Side-chain replacements in a nanobody against nuclear transport factor 2

The target is nuclear transport factor 2 from Harpellales.

Target sequence: MATSMEQVSKEFTAFYYNTFDANRADLRPLYRAGSMLTFEGQQFMGLDSIMEKLQGLSFQKVAHQISTCEFQPSNPQMSSIIILVTGFLLIDNEQHPHQFSQVFQLSMDNGSWFVQNDIFRFIFA

Starting nanobody, numbered sequentially rather than by an antibody scheme: QVQLQESGGGLVQPGGSLRLSCAASGSISSTYIMGWYRQAPGKQREPVAISFVLGLKIYAEPVKGRFTISRDNAQNKVYLQMNSLKPEDTAVYYCWLLQIGQPDGSWGQGTQVTVSS

Co-folded model of the target and the binder:
């Protein structure tokens, strides 16, 4: 159980950040009508609203560098996973990377995992 | 250093089926993600289906229920079974592979799928 969730968590985060950095429009299949994003305290509900926010970010060139990736079941039925990611984000031509934290809650839908909740925050010193 | 070879594309009538295959070779780690993207004429390349090692699958909304991704981990192959094909499925289909821990994925050369009456 924990080993399976660990591998799902690592595979998901690898896919998510590779896709975000390459072309974040390609993240669309991860979200559903019931998904929610909180980005720096602003909330977006549903696939279209979330994608509009992500694609509307003024980042032209980004690179995520993952420092930690921790996971656990988010309910006793083991049907969802909560993942905490910390790391650094290089944006455009900026010389100093930005620290960030991001929480995903993955839920299962007919054998497919999707992002039920997504919380992103820059970490300021 | 990963090479991807697609096969199985072709011309099919609406409502028909095709099965795409992709074989990965070269310096492949033990843990990787494989999948399919497509690019229709005049459009941007988009994800179609992604398969993780443990059977997690991600499908684009337009293909759910019609396409099925599967993989053969022993042979480093991924398949895309495409049923109930529509003219809007016409595109070049690209195999994609991401090795866990690597910053960039690898792409195949693509295989043409044309759905036309």
């Amino acid at each position: 159980m924990a080993t399976s969730m660990e591998q799902v968590s690592k595979e998901f985060t690898a896919f998510y950040y590779n896709t975000f950095d390459a072309n974040r429009a390609d993240l669309r299949p991860l979200y559903r009508a019931g998904s929610m994003l909180t980005f720096e305290g602003q909330q977006f509900m549903g696939l279209d609203s979330i994608m509009e926010k992500l694609q509307g970010l003024s980042f032209q060139k980004v690179a995520h560098q993952i420092s930690t990736c921790e996971f656990q079941p988010s309910n006793p039925q083991m049907s969802s996973i909560i993942i905490l990611v910390t790391g650094f984000l290089l944006i455009d031509n900026e010389q100093h990377p930005h620290q960030f934290s991001q929480v995903f809650q993955l839920s299962m839908d007919n054998g497919s995992w999707f992002v039920q909740n997504d919380i992103f925050r820059f970490i300021f010193a | 250093q990963v090479q991807l070879q697609e096969s199985g594309g072709g011309l099919v009538q609406p409502g028909g089926s095709l099965r795409l295959s992709c074989a990965a070779s070269g310096s492949i780690s033990s843990t990787y993600i494989m999948g399919w993207y497509r690019q229709a004429p005049g459009k941007q390349r988009e994800p179609v289906a992604i398969s993780f090692v443990l059977g997690l699958k991600i499908y684009a909304e337009p293909v759910k229920g019609r396409f099925t991704i599967s993989r053969d981990n022993a042979q480093n192959k991924v398949y895309l079974q495409m049923n109930s094909l529509k003219p809007e499925d016409t595109a070049v289909y690209y195999c994609w592979l991401l090795q866990i821990g690597q910053p960039d994925g690898s792409w195949g050369q693509g295989t043409q799928v044309t759905v036309s009456s």

All structures and effects on binding described here come from a structure prediction model, not from laboratory measurement.

Step 1 makes two replacements in the starting nanobody, F to L at position 52 in CDR2 and L to V at position 98 in CDR3. F52 rests against target E11 and F12, and L98 against target A14 and N18. The result is a predicted loss, and the starting design is retained. The variant cannot be placed on the target with confidence. Both new side chains are smaller and may leave gaps, but their effects cannot be separated.

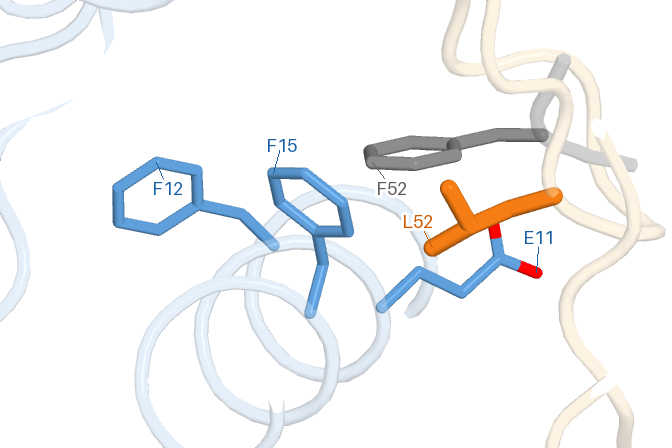
F to L at position 52, with the old side chain in gray, the new one in orange and target E11, F12 and F15 in blue. These views use one predicted model apiece and draw its polar contacts as dashes; the description keeps to bonds found in a majority of the models.

Step 2 changes G to K at position 105 in CDR3, where the glycine only grazes target N18. This variant is expected to be a stronger binder and becomes the best design so far. K105 hydrogen bonds to target N18 and T19, probably because its long side chain brings a donor within reach of these polar helix residues. Elsewhere, framework Y37 gains packing and a hydrogen bond with target D26, and binder I58 trades target F15 for W113. Binder K57 loses its backbone hydrogen bond to target S112, and binder L98 its contact with target A14.

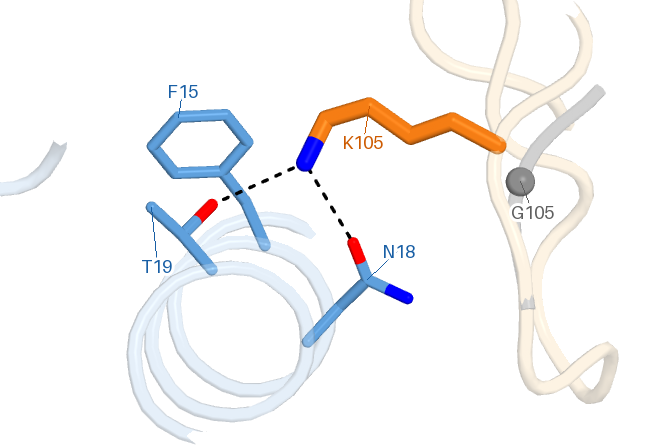
G to K at position 105, with target F15, N18 and T19.

Step 3 changes K to L at position 105, replacing the lysine that bonds to target N18 and T19. A large predicted loss follows, so K105 stays. No reliable complex emerges. A leucine side chain cannot form hydrogen bonds, which suggests that this site rewards a polar tip more than added bulk.

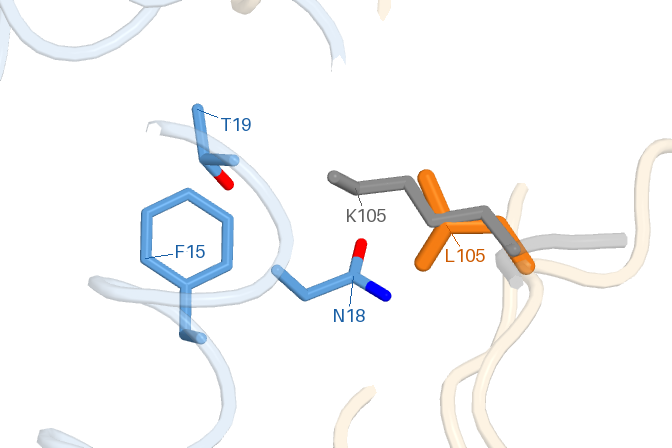
K to L at position 105, with target F15, N18 and T19.

In step 4, the replacement is F to R at position 52, whose ring meets target E11 and F12 in the starting complex. The variant is expected to be a much weaker binder and is dropped. Its placement is uncertain. Although arginine could in principle pair with target E11, putting a charge beside the nonpolar target F12 probably costs more than such a pair would return.

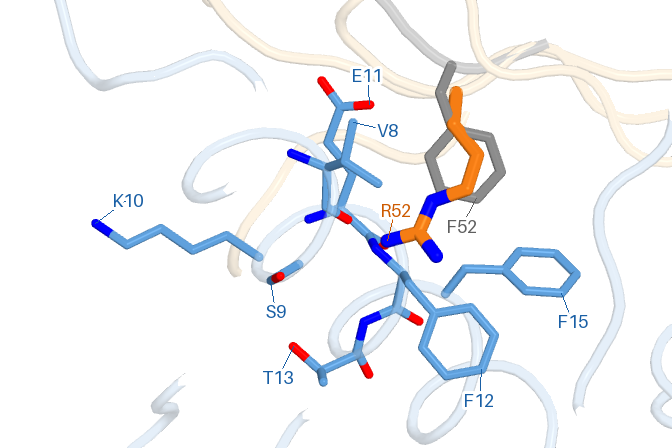
F to R at position 52, laid onto the earlier design's pose, with target residues including V8, E11, F12 and F15.

Step 5 combines Y to N at position 59 in CDR2 with L to F at position 98. Y59 lies against target S112 and makes a backbone hydrogen bond to it, while L98 touches target N18. Together the replacements give a predicted loss, and neither is kept. There is no dependable structure to inspect. Lost packing at position 59 and crowding at position 98 are both plausible causes.

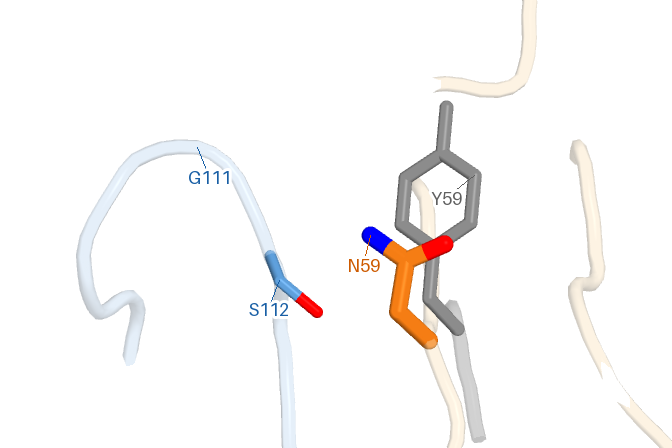
Y to N at position 59, with target G111 and S112.

Step 6 alters CDR2 twice, with V to T at position 53 and L to Y at position 56. V53 contacts target E11 and bonds to it through the backbone, and L56 sits against target V8 and W113. The pair brings a large predicted gain and is carried forward. T53 keeps the backbone bond, adds a side-chain hydrogen bond to target E11 and touches target Q7. Y56 keeps the leucine's partners and also reaches target M108.

Binder K57 regains its backbone bond to target S112 while losing one to target W113, and binder L98 again meets target A14. Binder I58 leaves target W113, and binder Y59 loses its backbone bond to target S112. A hydroxyl suited to the glutamate and a ring covering more nonpolar surface may both help, though neither can be credited alone.

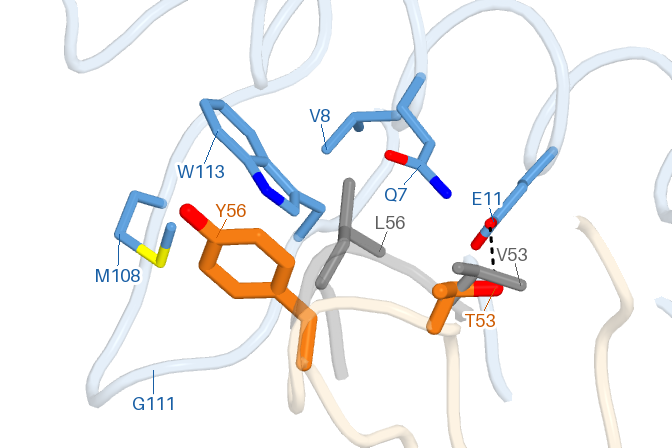
V to T at position 53 and L to Y at position 56, with target Q7, V8, E11, M108, G111 and W113.

Step 7 changes W to K at position 96 in CDR3, where the tryptophan lies against target F15. The outcome is a predicted loss, and W96 is retained. K96 forms a hydrogen bond to target N18 but gives up the F15 contact. Binder P103 also loses its backbone bond to target N18, and binder Y37 its contacts with target D26. The new bond apparently does not make up for the aromatic packing and other interactions lost.

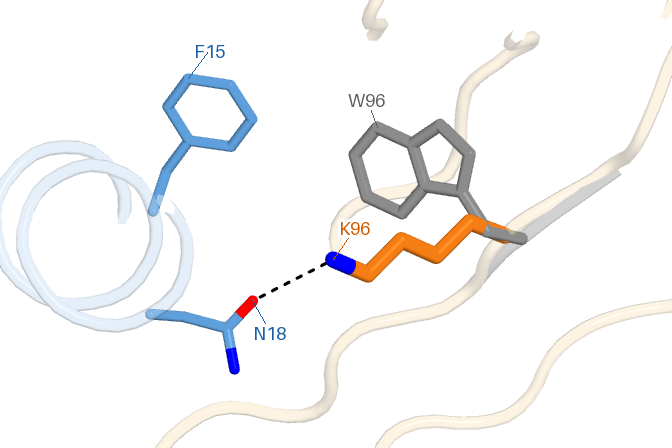
W to K at position 96, with target F15 and N18.

Step 8 changes F to T at position 52. In the best design so far, F52 makes only marginal contact with target E11. The threonine variant is expected to be a far weaker binder and is discarded. It has no well-defined position on the target, and the sparse contacts of F52 do not explain so large an effect. The ring may fill space or support the shape of CDR2 in a way that a small polar residue cannot.

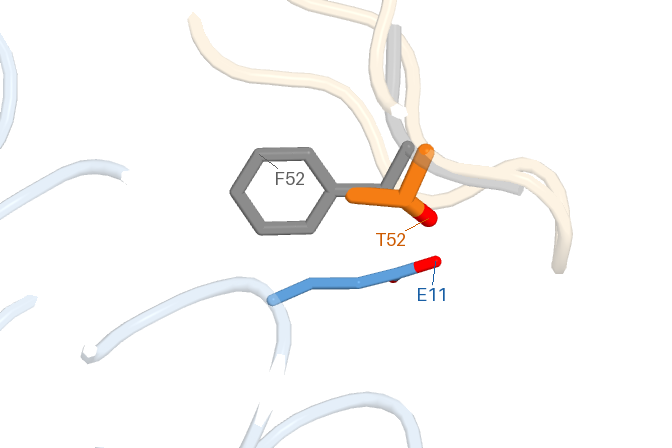
F to T at position 52, with target E11.

In step 9, the replacement is T to R at position 53. The threonine touches target Q7 and bonds to target E11 through both backbone and side chain. This gives a predicted loss, leaving T53 in place. R53 preserves only the backbone bond. A short hydroxyl-bearing side chain seems to fit beside the glutamate better than a long one of opposite charge.

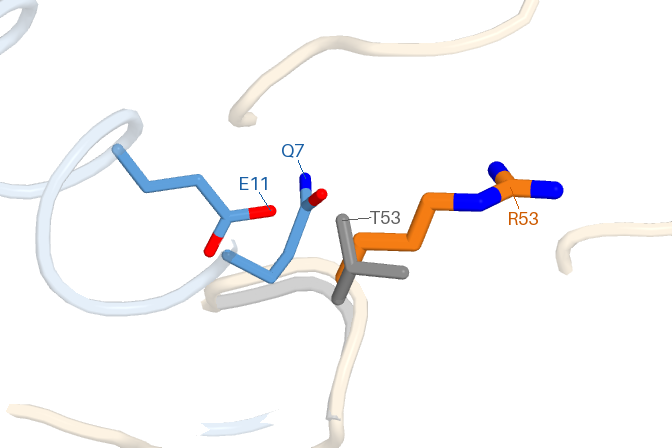
T to R at position 53, with target Q7 and E11.

Step 10 changes I to F at position 58 in CDR2, where the isoleucine rests on target P29. Predicted binding is essentially unchanged, and I58 is kept. F58 contacts target L30, W113 and F114 instead, and binder F52 reaches target V8. The backbone bond of binder K57 moves from target S112 to W113, while binder T53 and Y56 lose touch with target Q7 and M108, respectively. The new and lost contacts appear to cancel.

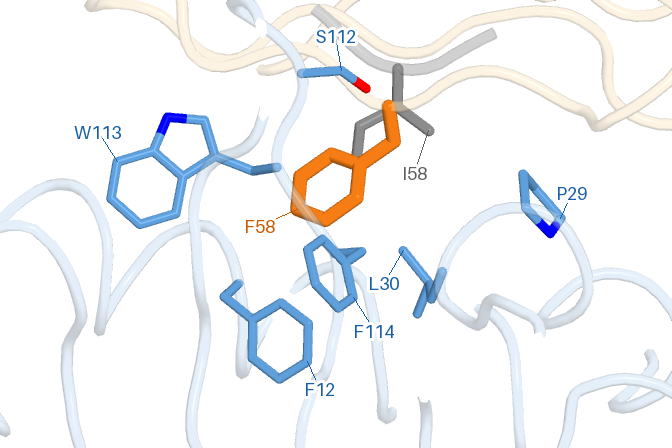
I to F at position 58, with target F12, P29, L30, S112, W113 and F114.

Step 11 applies F to R at position 52 again, now alongside T53 and Y56, where the phenylalanine just brushes target E11. The predicted loss is large, and F52 stays. The complex cannot be modelled reliably. The same outcome in two backgrounds suggests that the largely nonpolar surroundings suit an aromatic ring far better than a charge.

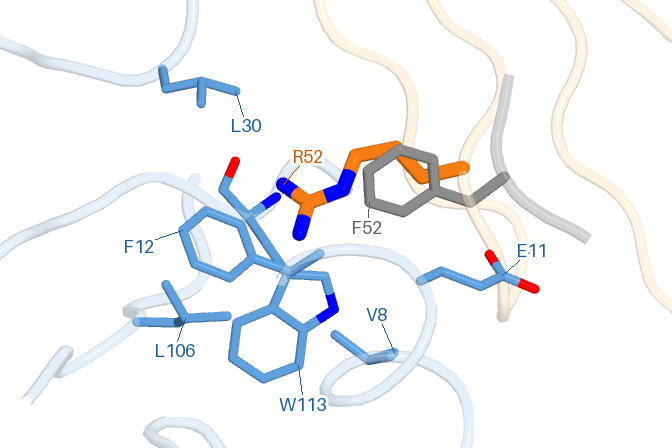
F to R at position 52, laid onto the earlier design's pose, with target V8, E11, F12, L30, L106 and W113.

Step 12 changes Y to R at position 32 in CDR1, where the tyrosine scarcely contacts target E11. The variant is expected to be a stronger binder and becomes the best design so far. Binder R32 is just as peripheral, so direct contacts do not account for the result. Longer-range attraction to the negative charge of target E11 is one possibility.

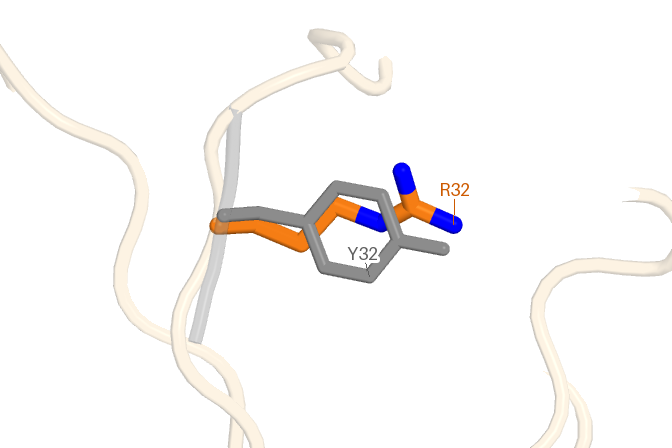
Y to R at position 32, with no target residue near enough to be drawn.

Step 13 changes I to R at position 58, next to target P29. It produces a large predicted loss and is not adopted. No trustworthy binding arrangement is found. Since isoleucine and phenylalanine fare alike here, the patch around target P29 and L30 probably accepts different nonpolar shapes but not a buried charge.

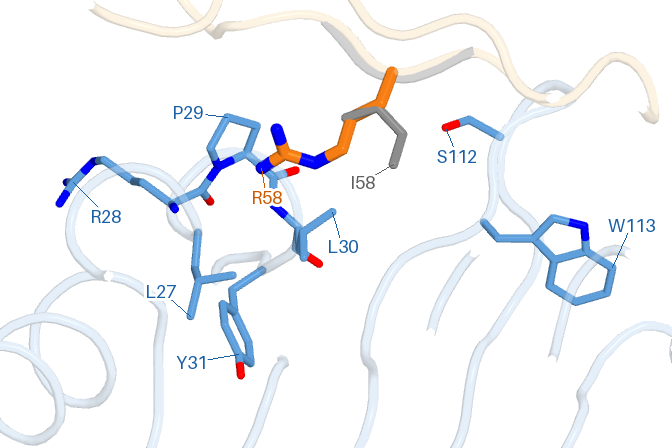
I to R at position 58, laid onto the earlier design's pose, with target residues including R28, P29, L30 and W113.

In step 14, the replacement is I to L at position 33 in CDR1, which lies against target E11 and F15. A predicted gain results, and L33 is carried forward. The leucine has the same partners, while binder K57 gains a backbone-to-backbone hydrogen bond with target G111. Moving the side-chain branch away from the backbone may let the nanobody settle better against the helix, although the local contacts show no difference.

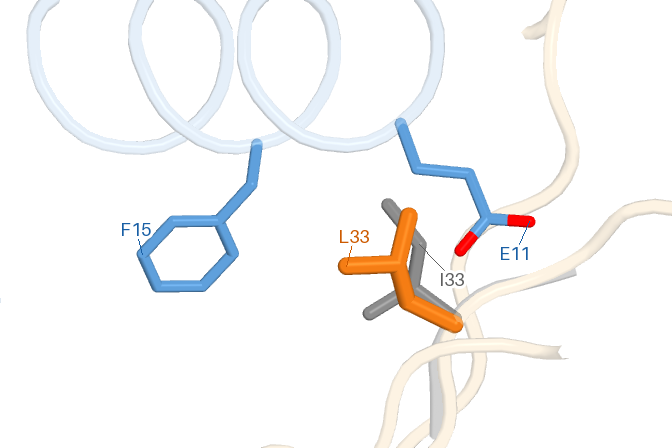
I to L at position 33, with target E11 and F15.

Step 15 changes W to V at position 96, where the tryptophan contacts target F15. This variant is expected to be a much weaker binder, so W96 remains. Its position on the target is unresolved. Valine is probably too short to replace the ring's packing, and unlike lysine it offers no hydrogen bond in partial compensation.

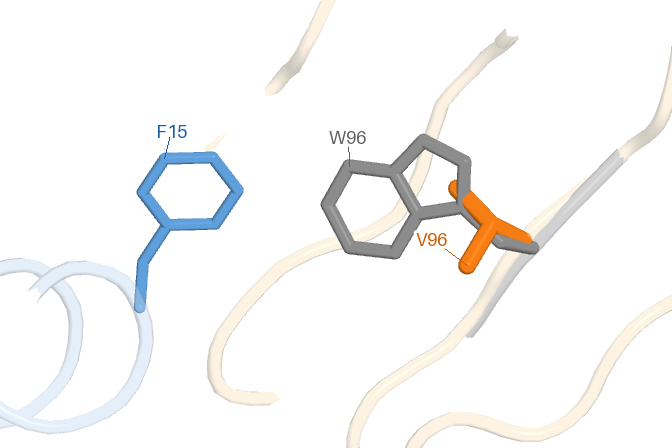
W to V at position 96, laid onto the earlier design's pose, with target F15.

The best design overall is the one from step 14, carrying R32, L33, T53, Y56 and K105. Its interface is modelled with confidence, and it is expected to be a much stronger binder than the starting nanobody.

Final sequence: QVQLQESGGGLVQPGGSLRLSCAASGSISSTRLMGWYRQAPGKQREPVAISFTLGYKIYAEPVKGRFTISRDNAQNKVYLQMNSLKPEDTAVYYCWLLQIGQPDKSWGQGTQVTVSS

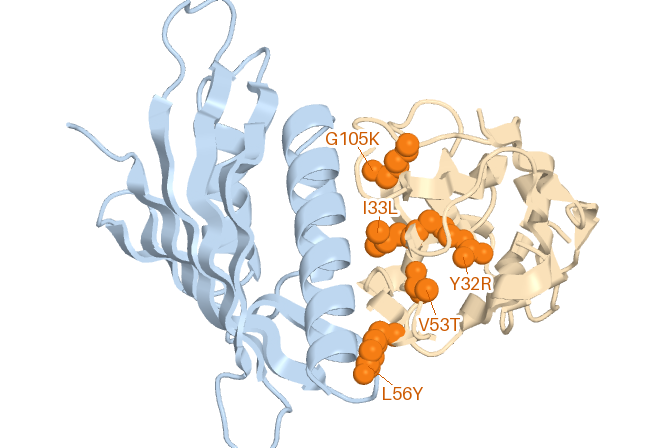
The whole final complex, with the target in pale blue, the binder in pale orange and the side chains that differ from the start as orange spheres.

The predictions favor a binder that covers the nonpolar face of the target helix bearing V8, F12 and F15 and hydrogen bonds to the polar residues alongside. In the nanobody, this means aromatic rings at positions 52 and 96, with L33 and I50 also against target F15. Position 58 suits a hydrophobic residue, I or F, near target P29 and L30. Threonine at position 53, bonding to target E11, and tyrosine at position 56, spanning target V8, M108 and W113, are favored as a pair. Lysine at position 105 supplies a donor for target N18 and T19, and arginine is preferred to tyrosine at position 32 for less certain reasons.

The predictions disfavor smaller or charged residues at positions 52 and 96, arginine at positions 53 and 58, and leucine in place of the polar side chain at position 105. They also caution against treating a lightly contacting ring as dispensable, or trading aromatic packing for a new hydrogen bond.